# Nanobody design against a DUF2314 domain-containing protein

The target is a DUF2314 domain-containing protein from Betaproteobacteria.

Target sequence: MCNCKHTAEDFELASEAPFNPTLIEVDSEWFEIGLQDVEYMEENFPDTFSIPEKEIRESIPVGMMAKVIVDWGIEDVPNERFWFEVTSTQVDDVGNLAYFGVLRNNTIVAPWGAMMGPIYVWNICDVDVEEFLNRHAVGCACDRCQQIELAA

Starting nanobody, numbered sequentially along the chain: QVQLVESGGGLVQPGGSLRLSCAASGITISDNQMGWYRQAPGKQRELVARSNYRGDTDYADSVKGRFTISRDNDKSTVYLQMNSLKPEDTAVYYCNILIKDRWEKKLYISWGQGTQVTVSS

Predicted complex (target, then binder):
Amino acid sequence: MCNCKHTAEDFELASEAPFNPTLIEVDSEWFEIGLQDVEYMEENFPDTFSIPEKEIRESIPVGMMAKVIVDWGIEDVPNERFWFEVTSTQVDDVGNLAYFGVLRNNTIVAPWGAMMGPIYVWNICDVDVEEFLNRHAVGCACDRCQQIELAA
Amino acid sequence: QVQLVESGGGLVQPGGSLRLSCAASGITISDNQMGWYRQAPGKQRELVARSNYRGDTDYADSVKGRFTISRDNDKSTVYLQMNSLKPEDTAVYYCNILIKDRWEKKLYISWGQGTQVTVSS
Repeated sequence: MCNCKHTAEDFELASEAPFNPTLIEVDSEWFEIGLQDVEYMEENFPDTFSIPEKEIRESIPVGMMAKVIVDWGIEDVPNERFWFEVTSTQVDDVGNLAYFGVLRNNTIVAPWGAMMGPIYVWNICDVDVEEFLNRHAVGCACDRCQQIELAA
Repeated sequence: QVQLVESGGGLVQPGGSLRLSCAASGITISDNQMGWYRQAPGKQRELVARSNYRGDTDYADSVKGRFTISRDNDKSTVYLQMNSLKPEDTAVYYCNILIKDRWEKKLYISWGQGTQVTVSS
């Protein structure tokens, strides 16, 4: 299996457009929307745009909140930044880590709790480690919570 | 050809009530999410209340307990009952409908023209 630029080829196509496709659940049906490539943004606008380190964005545990920037693909609807809570992960056919989760904001299109994914490492513009640790302060044994506590 | 027409706005004193209506034509609303949004001068449009096709509702925190969204599918109309109005509720109120294109798996929004609500101090 090639773990080369195959994902980068898909990424390069999305880099020519500033957003990558993902799916969101609306009324128990799935629809395509775009997620911004925030690694592209940091690379091209480093003085004003900053994201967490890749190591952090690659190791978001189930239950931790992460932020993305969505382009709804709808005229006159602005891009939105919103939080999602990670509910599962998988590795796709080309070896990229993909997150799946649920909205933890109300957005102009989809409500709190709507399911979405895949969300890739290059889509994540923020994480809320402090909120996660506060919720898990009472002896959570999950692997990521243990890793965060050791790194703190 | 989806068209939305809001009505029921106006001038009201603090503590008063208004009921907004949004009539849809060119579409049957029973299968669609509909919502009310508001925009004050110089601000972005924000969610006020939303109703999905099953009747589940969602409200902005600032209006919970004071505003109620409802719909009448037979009249293709969605309503916003606004009680205990505050000066902070002054804005243009818009309705919208979220349109699902199941063939292309795309989402579209149609907006109404807006109706002014002014809560005088």

Every structure and effect described here is a computed prediction, and no binding has been measured.

## CDR3 and the target residues it faces

Round 1 makes the substitution K100Y in the binder's CDR3, where the lysine forms salt bridges with target D27 and E29 and rests against target F31. The variant is predicted to bind far worse, so the starting sequence remains the working design. No reliable binding arrangement emerges. In this background, the interface probably depends on those salt bridges.

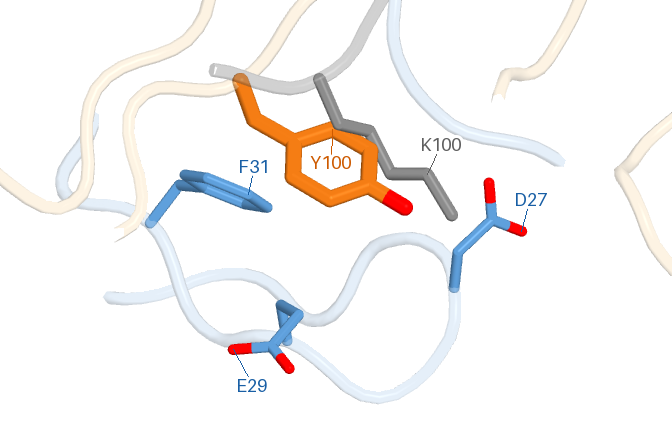
K100Y beside target D27, E29 and F31, with the old side chain in gray, the new one in orange and target residues in blue. In every panel, a dashed line is a polar contact in that particular model; only those that persist from model to model count as bonds in the text.

Round 2 tries I109Y, replacing a CDR3 isoleucine that makes a hydrophobic contact with target I74. It underperforms badly in silico and is discarded. The binder's placement becomes uncertain, perhaps because a larger ring with a polar hydroxyl fits this nonpolar spot poorly.

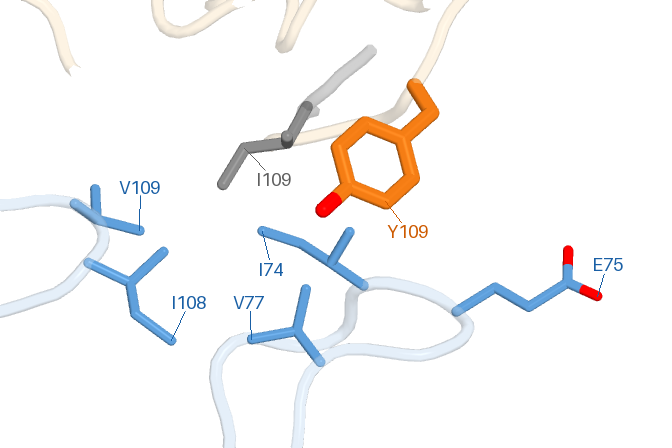
I109Y among target I74, E75, V77, I108 and V109.

Round 3 combines L98Y and Y108L in CDR3. Binder L98 lies against target V109, while binder Y108 only grazes target I74. The pair is predicted to be strongly deleterious and is dropped. There is no dependable complex to inspect. Crowding by the new tyrosine is plausible, but the two effects cannot be separated.

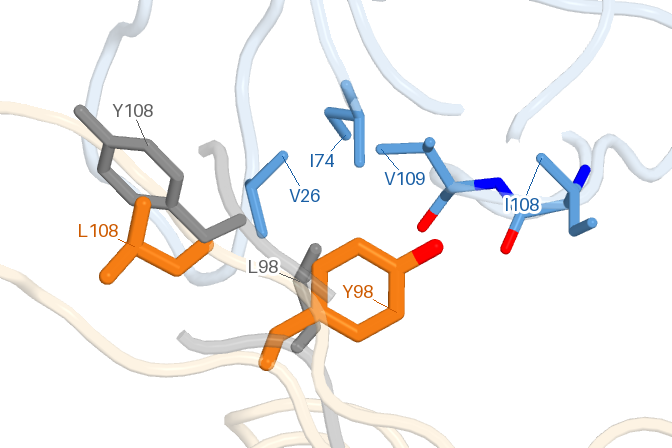
L98Y and Y108L, overlaid on the earlier design's pose, near target V26, I74, I108 and V109.

In round 4, L107F changes the CDR3 leucine that sits against target F31. This is predicted to diminish binding, and leucine stays. Two aromatic rings can pair well, but the variant finds no convincing position, which suggests that the site suits leucine's shape better than a rigid ring.

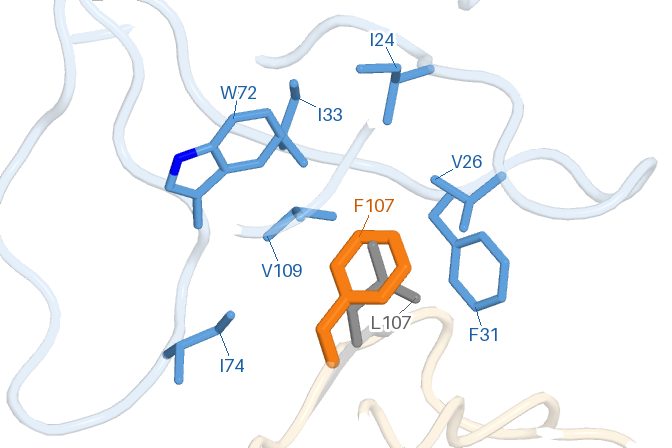
L107F with target F31 and surrounding residues, including V26, W72 and I74.

## CDR2 and CDR1 at the target loops

Round 5 pairs Y53F in CDR2 with L107T. Binder Y53 leans on target D27, and binder L107 on target F31. Predicted binding is much worse, and neither substitution is kept. The contacts are too uncertain to read. Either the loss of tyrosine's hydroxyl near an acid or the smaller, more polar threonine could be responsible.

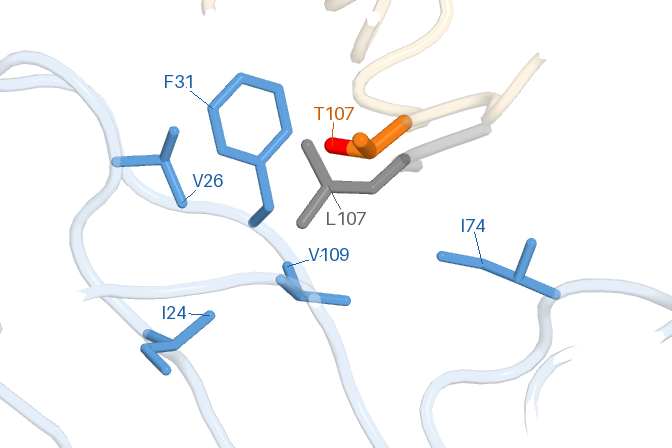
L107T, superimposed on the earlier design's pose, near target V26, F31 and I74.

Round 6 tests R50K with Y108L. In CDR2, R50 hydrogen-bonds to target N106 and the backbone of target T107, and lies against target P111; binder Y108 skims target I74. The variant underperforms in silico and is set aside. It has no well-defined placement. Lysine keeps the charge but lacks arginine's broad array of hydrogen-bond donors, a possible cause, although Y108L may contribute.

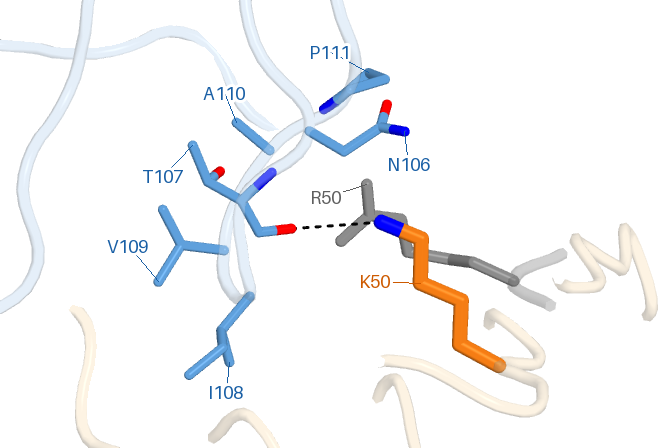
R50K facing the target loop from N106 to P111.

Round 7 brings Q33R in CDR1 together with Y108N. Binder Q33 hydrogen-bonds to the backbone of target V109, and binder Y108 has only its faint contact with target I74. The pair is predicted to boost binding greatly, and this variant becomes the working design.

Binder R33 bonds to the backbone of both target I108 and V109, while binder N108 remains peripheral. Elsewhere, binder N52 gains a hydrogen bond to target D27, binder K100 settles against that same aspartate, and binder L98 loosens from target V109. Arginine's ability to reach neighboring backbone carbonyls is an attractive explanation, though removing the tyrosine could also matter.

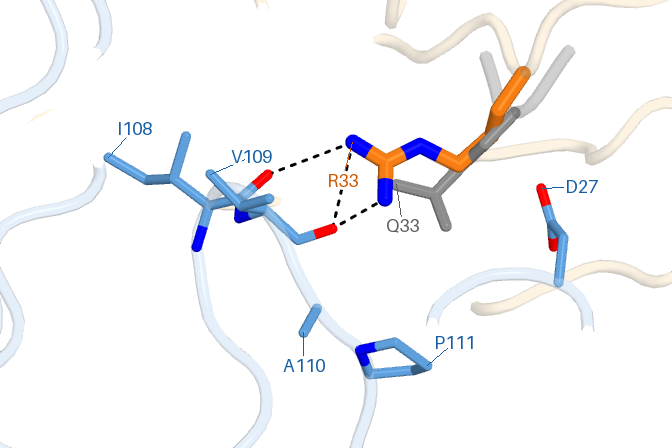
Q33R with target D27 and the target stretch from I108 to P111.

## Hydrophobic contacts and their surroundings

Round 8 makes L98F, L107V and I109V in CDR3. Binder L98 now just brushes target V26 and V109, whereas binder L107 and I109 meet target F31 and I74, respectively. The combination is predicted to bind far worse and is rejected. No trustworthy complex results. All the replacements are hydrophobic, so size and shape probably matter here, but no single position can be blamed.

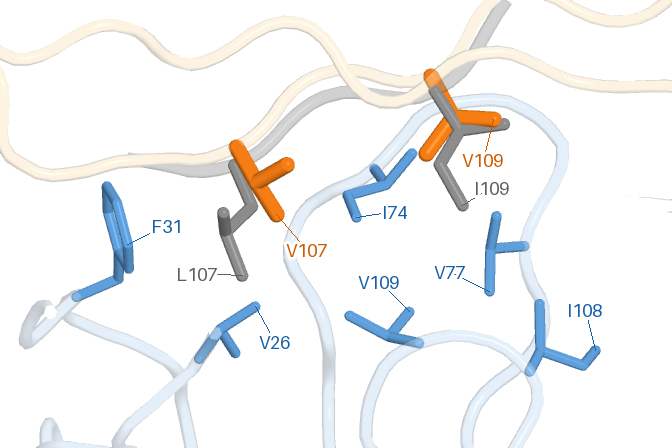
L107V and I109V, laid over the earlier design's pose, near target V26, F31, I74 and V77.

Round 9 introduces D58L in CDR2, where the aspartate has only glancing contact with target N106 and P111. The substitution is predicted to be deleterious and is not retained. Leucine fits against target N106, and binder R33 and I109 gain contacts with target V109 and I108, respectively. However, binder L47 loses its contact with target N106, and binder Y37 and R50 lose hydrogen bonds to the backbone of target I108. The added packing seems a poor trade for those interactions.

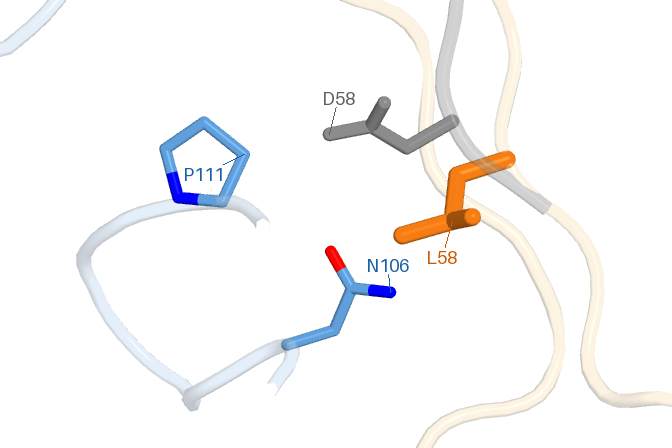
D58L next to target N106 and P111.

Round 10 applies L107K to the binder leucine beside target F31. Predicted binding diminishes sharply, leaving the working design unchanged. The variant cannot be placed with confidence, but putting a charge into a nonpolar contact probably carries a desolvation cost. Together with L107F, this points to a preference for leucine's shape and chemistry.

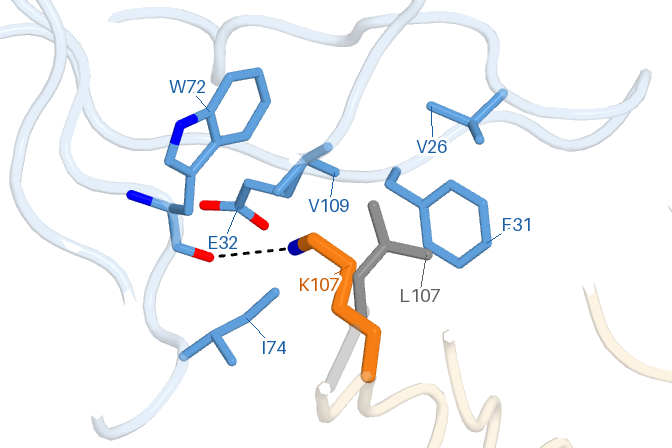
L107K near target V26, F31, E32 and I74.

## CDR3 along the target strand at E32

Round 11 combines N32H in CDR1 with W103P and K105R in CDR3. Binder N32 and W103 have no persistent target contact, while binder K105 shares a backbone-to-backbone hydrogen bond with target E32. The variant outperforms the working design in silico, and all three substitutions are carried forward.

Binder R105 keeps the backbone bond and adds a salt bridge to target E32. Binder H32 and P103 still make no lasting contact, and binder K100 loses its close packing with target D27. The new charge pair may explain the gain, but an indirect effect, such as proline stiffening the loop, cannot be excluded.

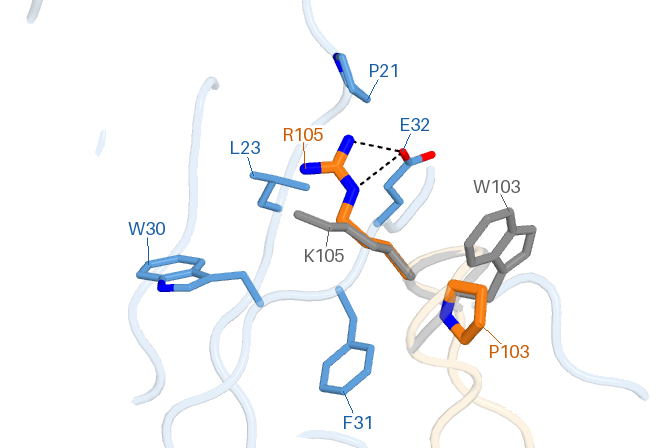
K105R and W103P with target P21, L23, W30, F31 and E32.

Round 12 tries R105E, reversing the charge of the binder residue that holds target E32 by both backbone and side chain. It is predicted to be highly deleterious, so arginine stays. Both interactions vanish, leaving only faint contact with target F31 and E32. Binder Y53 also slips off target D27, although binder L107 gains contact with target I74. Repulsion between the glutamates is the likely cause.

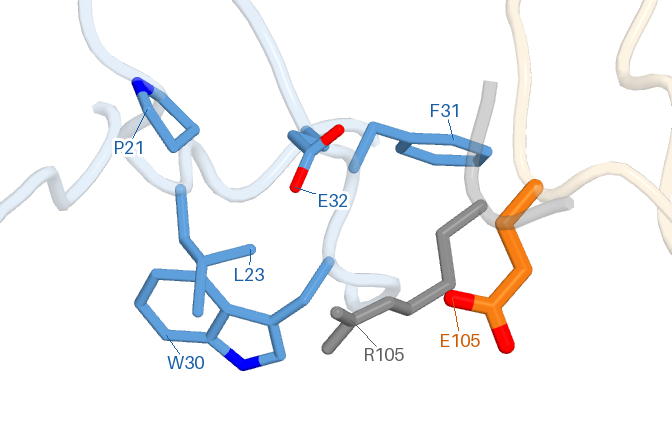
R105E beside target W30, F31 and E32.

Round 13 makes Y59V in CDR2 with K106R and I109V in CDR3. Binder Y59 grazes target N106, binder K106 forms a salt bridge with target E32, and binder I109 nestles against target I74 and V77. This variant is predicted to bind worse and is dropped.

Binder V59 has no regular contact, R106 fails to keep the salt bridge, and the shorter binder V109 reaches target I74 but no longer V77. These losses probably outweigh a new contact between binder L107 and target V109, though their individual costs are unknown.

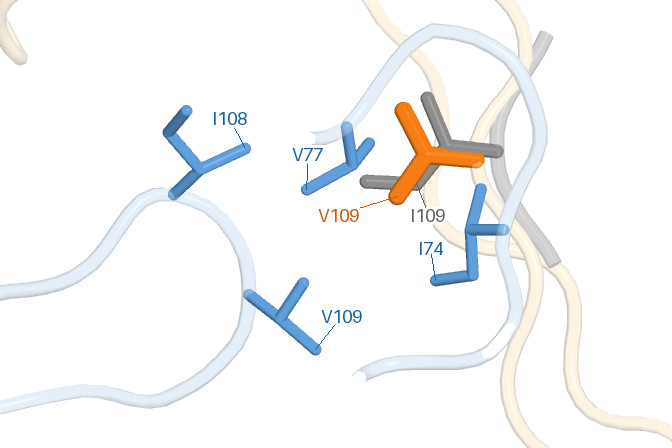
I109V among target I74, V77, I108 and V109.

## CDR2 and the target loop from N106 to P111

Round 14 joins R50H with N108I. In the working design, binder R50 hydrogen-bonds to target N106 and to the backbone of target T107, I108 and A110, and it rests on target P111. Binder N108 lightly touches target I74. The pair underperforms by a wide margin in silico and is discarded. The binding geometry is unresolved. Histidine is probably too short to reproduce arginine's network, although N108I may share the blame.

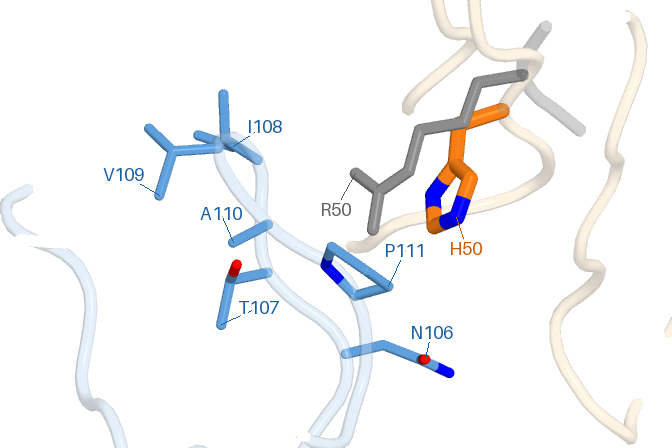
R50H beside target residues N106 through P111.

Round 15 exchanges two binder arginines through R50K and R105K. The first holds the target loop just described, and the second pairs with target E32. Although charge is conserved, predicted binding is far worse, and both arginines are retained.

Binder K50 only skims target N106 and T107, and binder K105 keeps the backbone bond without the salt bridge. Binder Y37 and N52 lose their hydrogen bonds to target I108 and D27, and binder L47 leaves target N106. New packing by binder K100 on target D27 and binder I109 on target I108 apparently cannot compensate. The geometry of arginine's guanidinium group seems to matter at one or both positions.

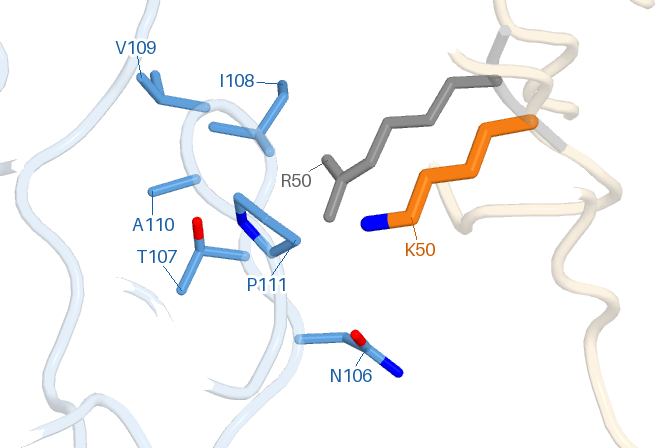
R50K with target N106, T107, I108, V109, A110 and P111.

Round 16 combines R50K, K106N and L107Y, altering binder residues that respectively grip the same target loop, form a salt bridge with target E32 and contact target F31. The set is predicted to diminish binding severely and is not adopted. No credible arrangement is available to explain the result. Each substitution could disturb an existing interaction, and none is isolated here.

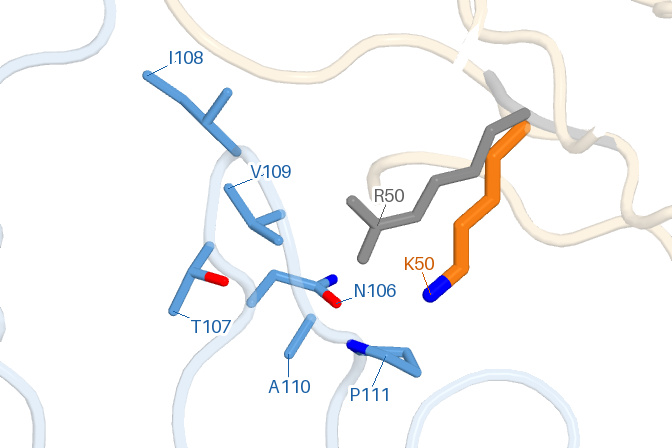
R50K, overlaid on the earlier design's pose, along target N106 to P111.

## CDR3 near target I74 and D27

Round 17 tests N108T at a binder position in marginal contact with target I74. The variant underperforms in silico, so asparagine is kept. Threonine touches target I74 just as lightly, and the contacts do not explain the difference.

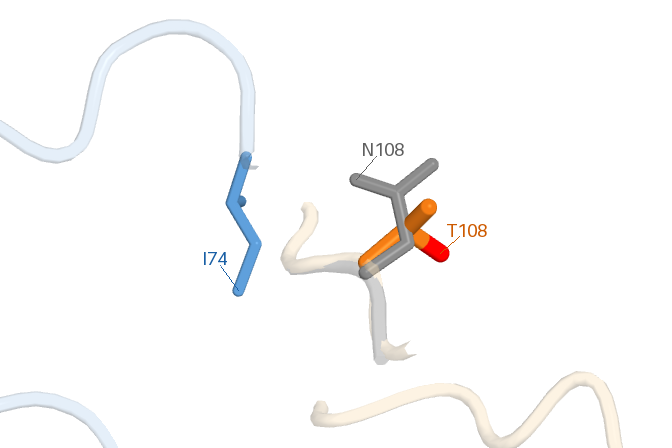
N108T near target I74.

Round 18 returns to K100Y. Binder K100 still forms salt bridges with target D27 and E29 and contacts target F31. This time the substitution is predicted to be beneficial, and it enters the working design.

Tyrosine gives up the salt bridges but hydrogen-bonds to target D27 and lies against both D27 and F31. Binder N52 gains packing with target D27, and binder L107 with target V26. The same substitution was strongly disfavored in round 1, so its effect depends on the surrounding sequence. Perhaps the substitutions kept since then anchor the binder well enough to spare lysine's charge and profit from the ring.

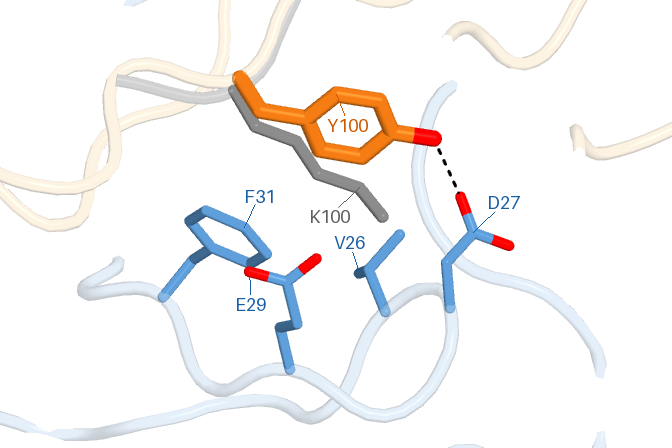
K100Y with target V26, D27, E29 and F31.

## The interface as a whole

The best design carries N32H, Q33R, K100Y, W103P, K105R and Y108N. It is predicted to bind far better than the starting nanobody, and its interface is modelled with confidence.

Final sequence: QVQLVESGGGLVQPGGSLRLSCAASGITISDHRMGWYRQAPGKQRELVARSNYRGDTDYADSVKGRFTISRDNDKSTVYLQMNSLKPEDTAVYYCNILIYDRPERKLNISWGQGTQVTVSS

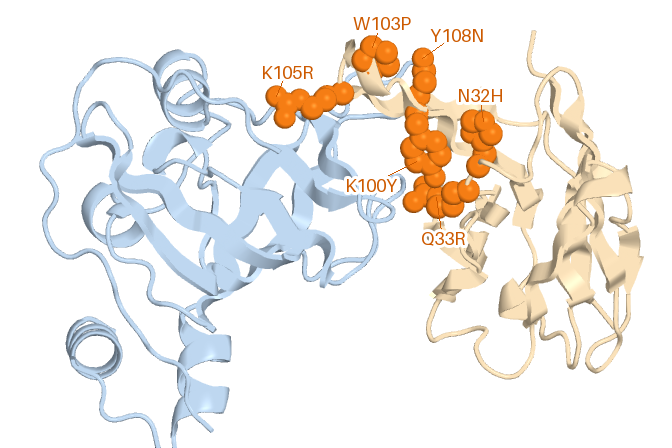
The final complex, with the target in pale blue, the binder in pale orange and side chains that differ from the start as orange spheres.

The predictions favor a binder that hydrogen-bonds to the backbone of the target loop from T107 to A110. Arginines at binder positions 33 and 50 do this together with framework Y37, while framework L47 and W111 lie against target N106 and I108.

Along the acidic target stretch from D27 to E32, they favor hydrogen-bond donors and well-placed positive charges. Binder N52, Y53 and Y100 gather around target D27, binder R54 bonds to target S28, and binder R102 pairs with target E29. Binder R105 holds the backbone of target E32, although its salt bridge is not evident in the final model. Tyrosine at binder position 100 is favored only in the later background.

For the nonpolar contacts, the preferred side chains are aliphatic: binder L107 against target V26 and F31, and binder I109 against target I74 and V77. The predictions argue against a ring or a lysine at binder position 107, tyrosine at 109, glutamate at 105, leucine at 58 and threonine in place of asparagine at 108. They also disfavor every variant that replaces binder R50, though each carries other substitutions too.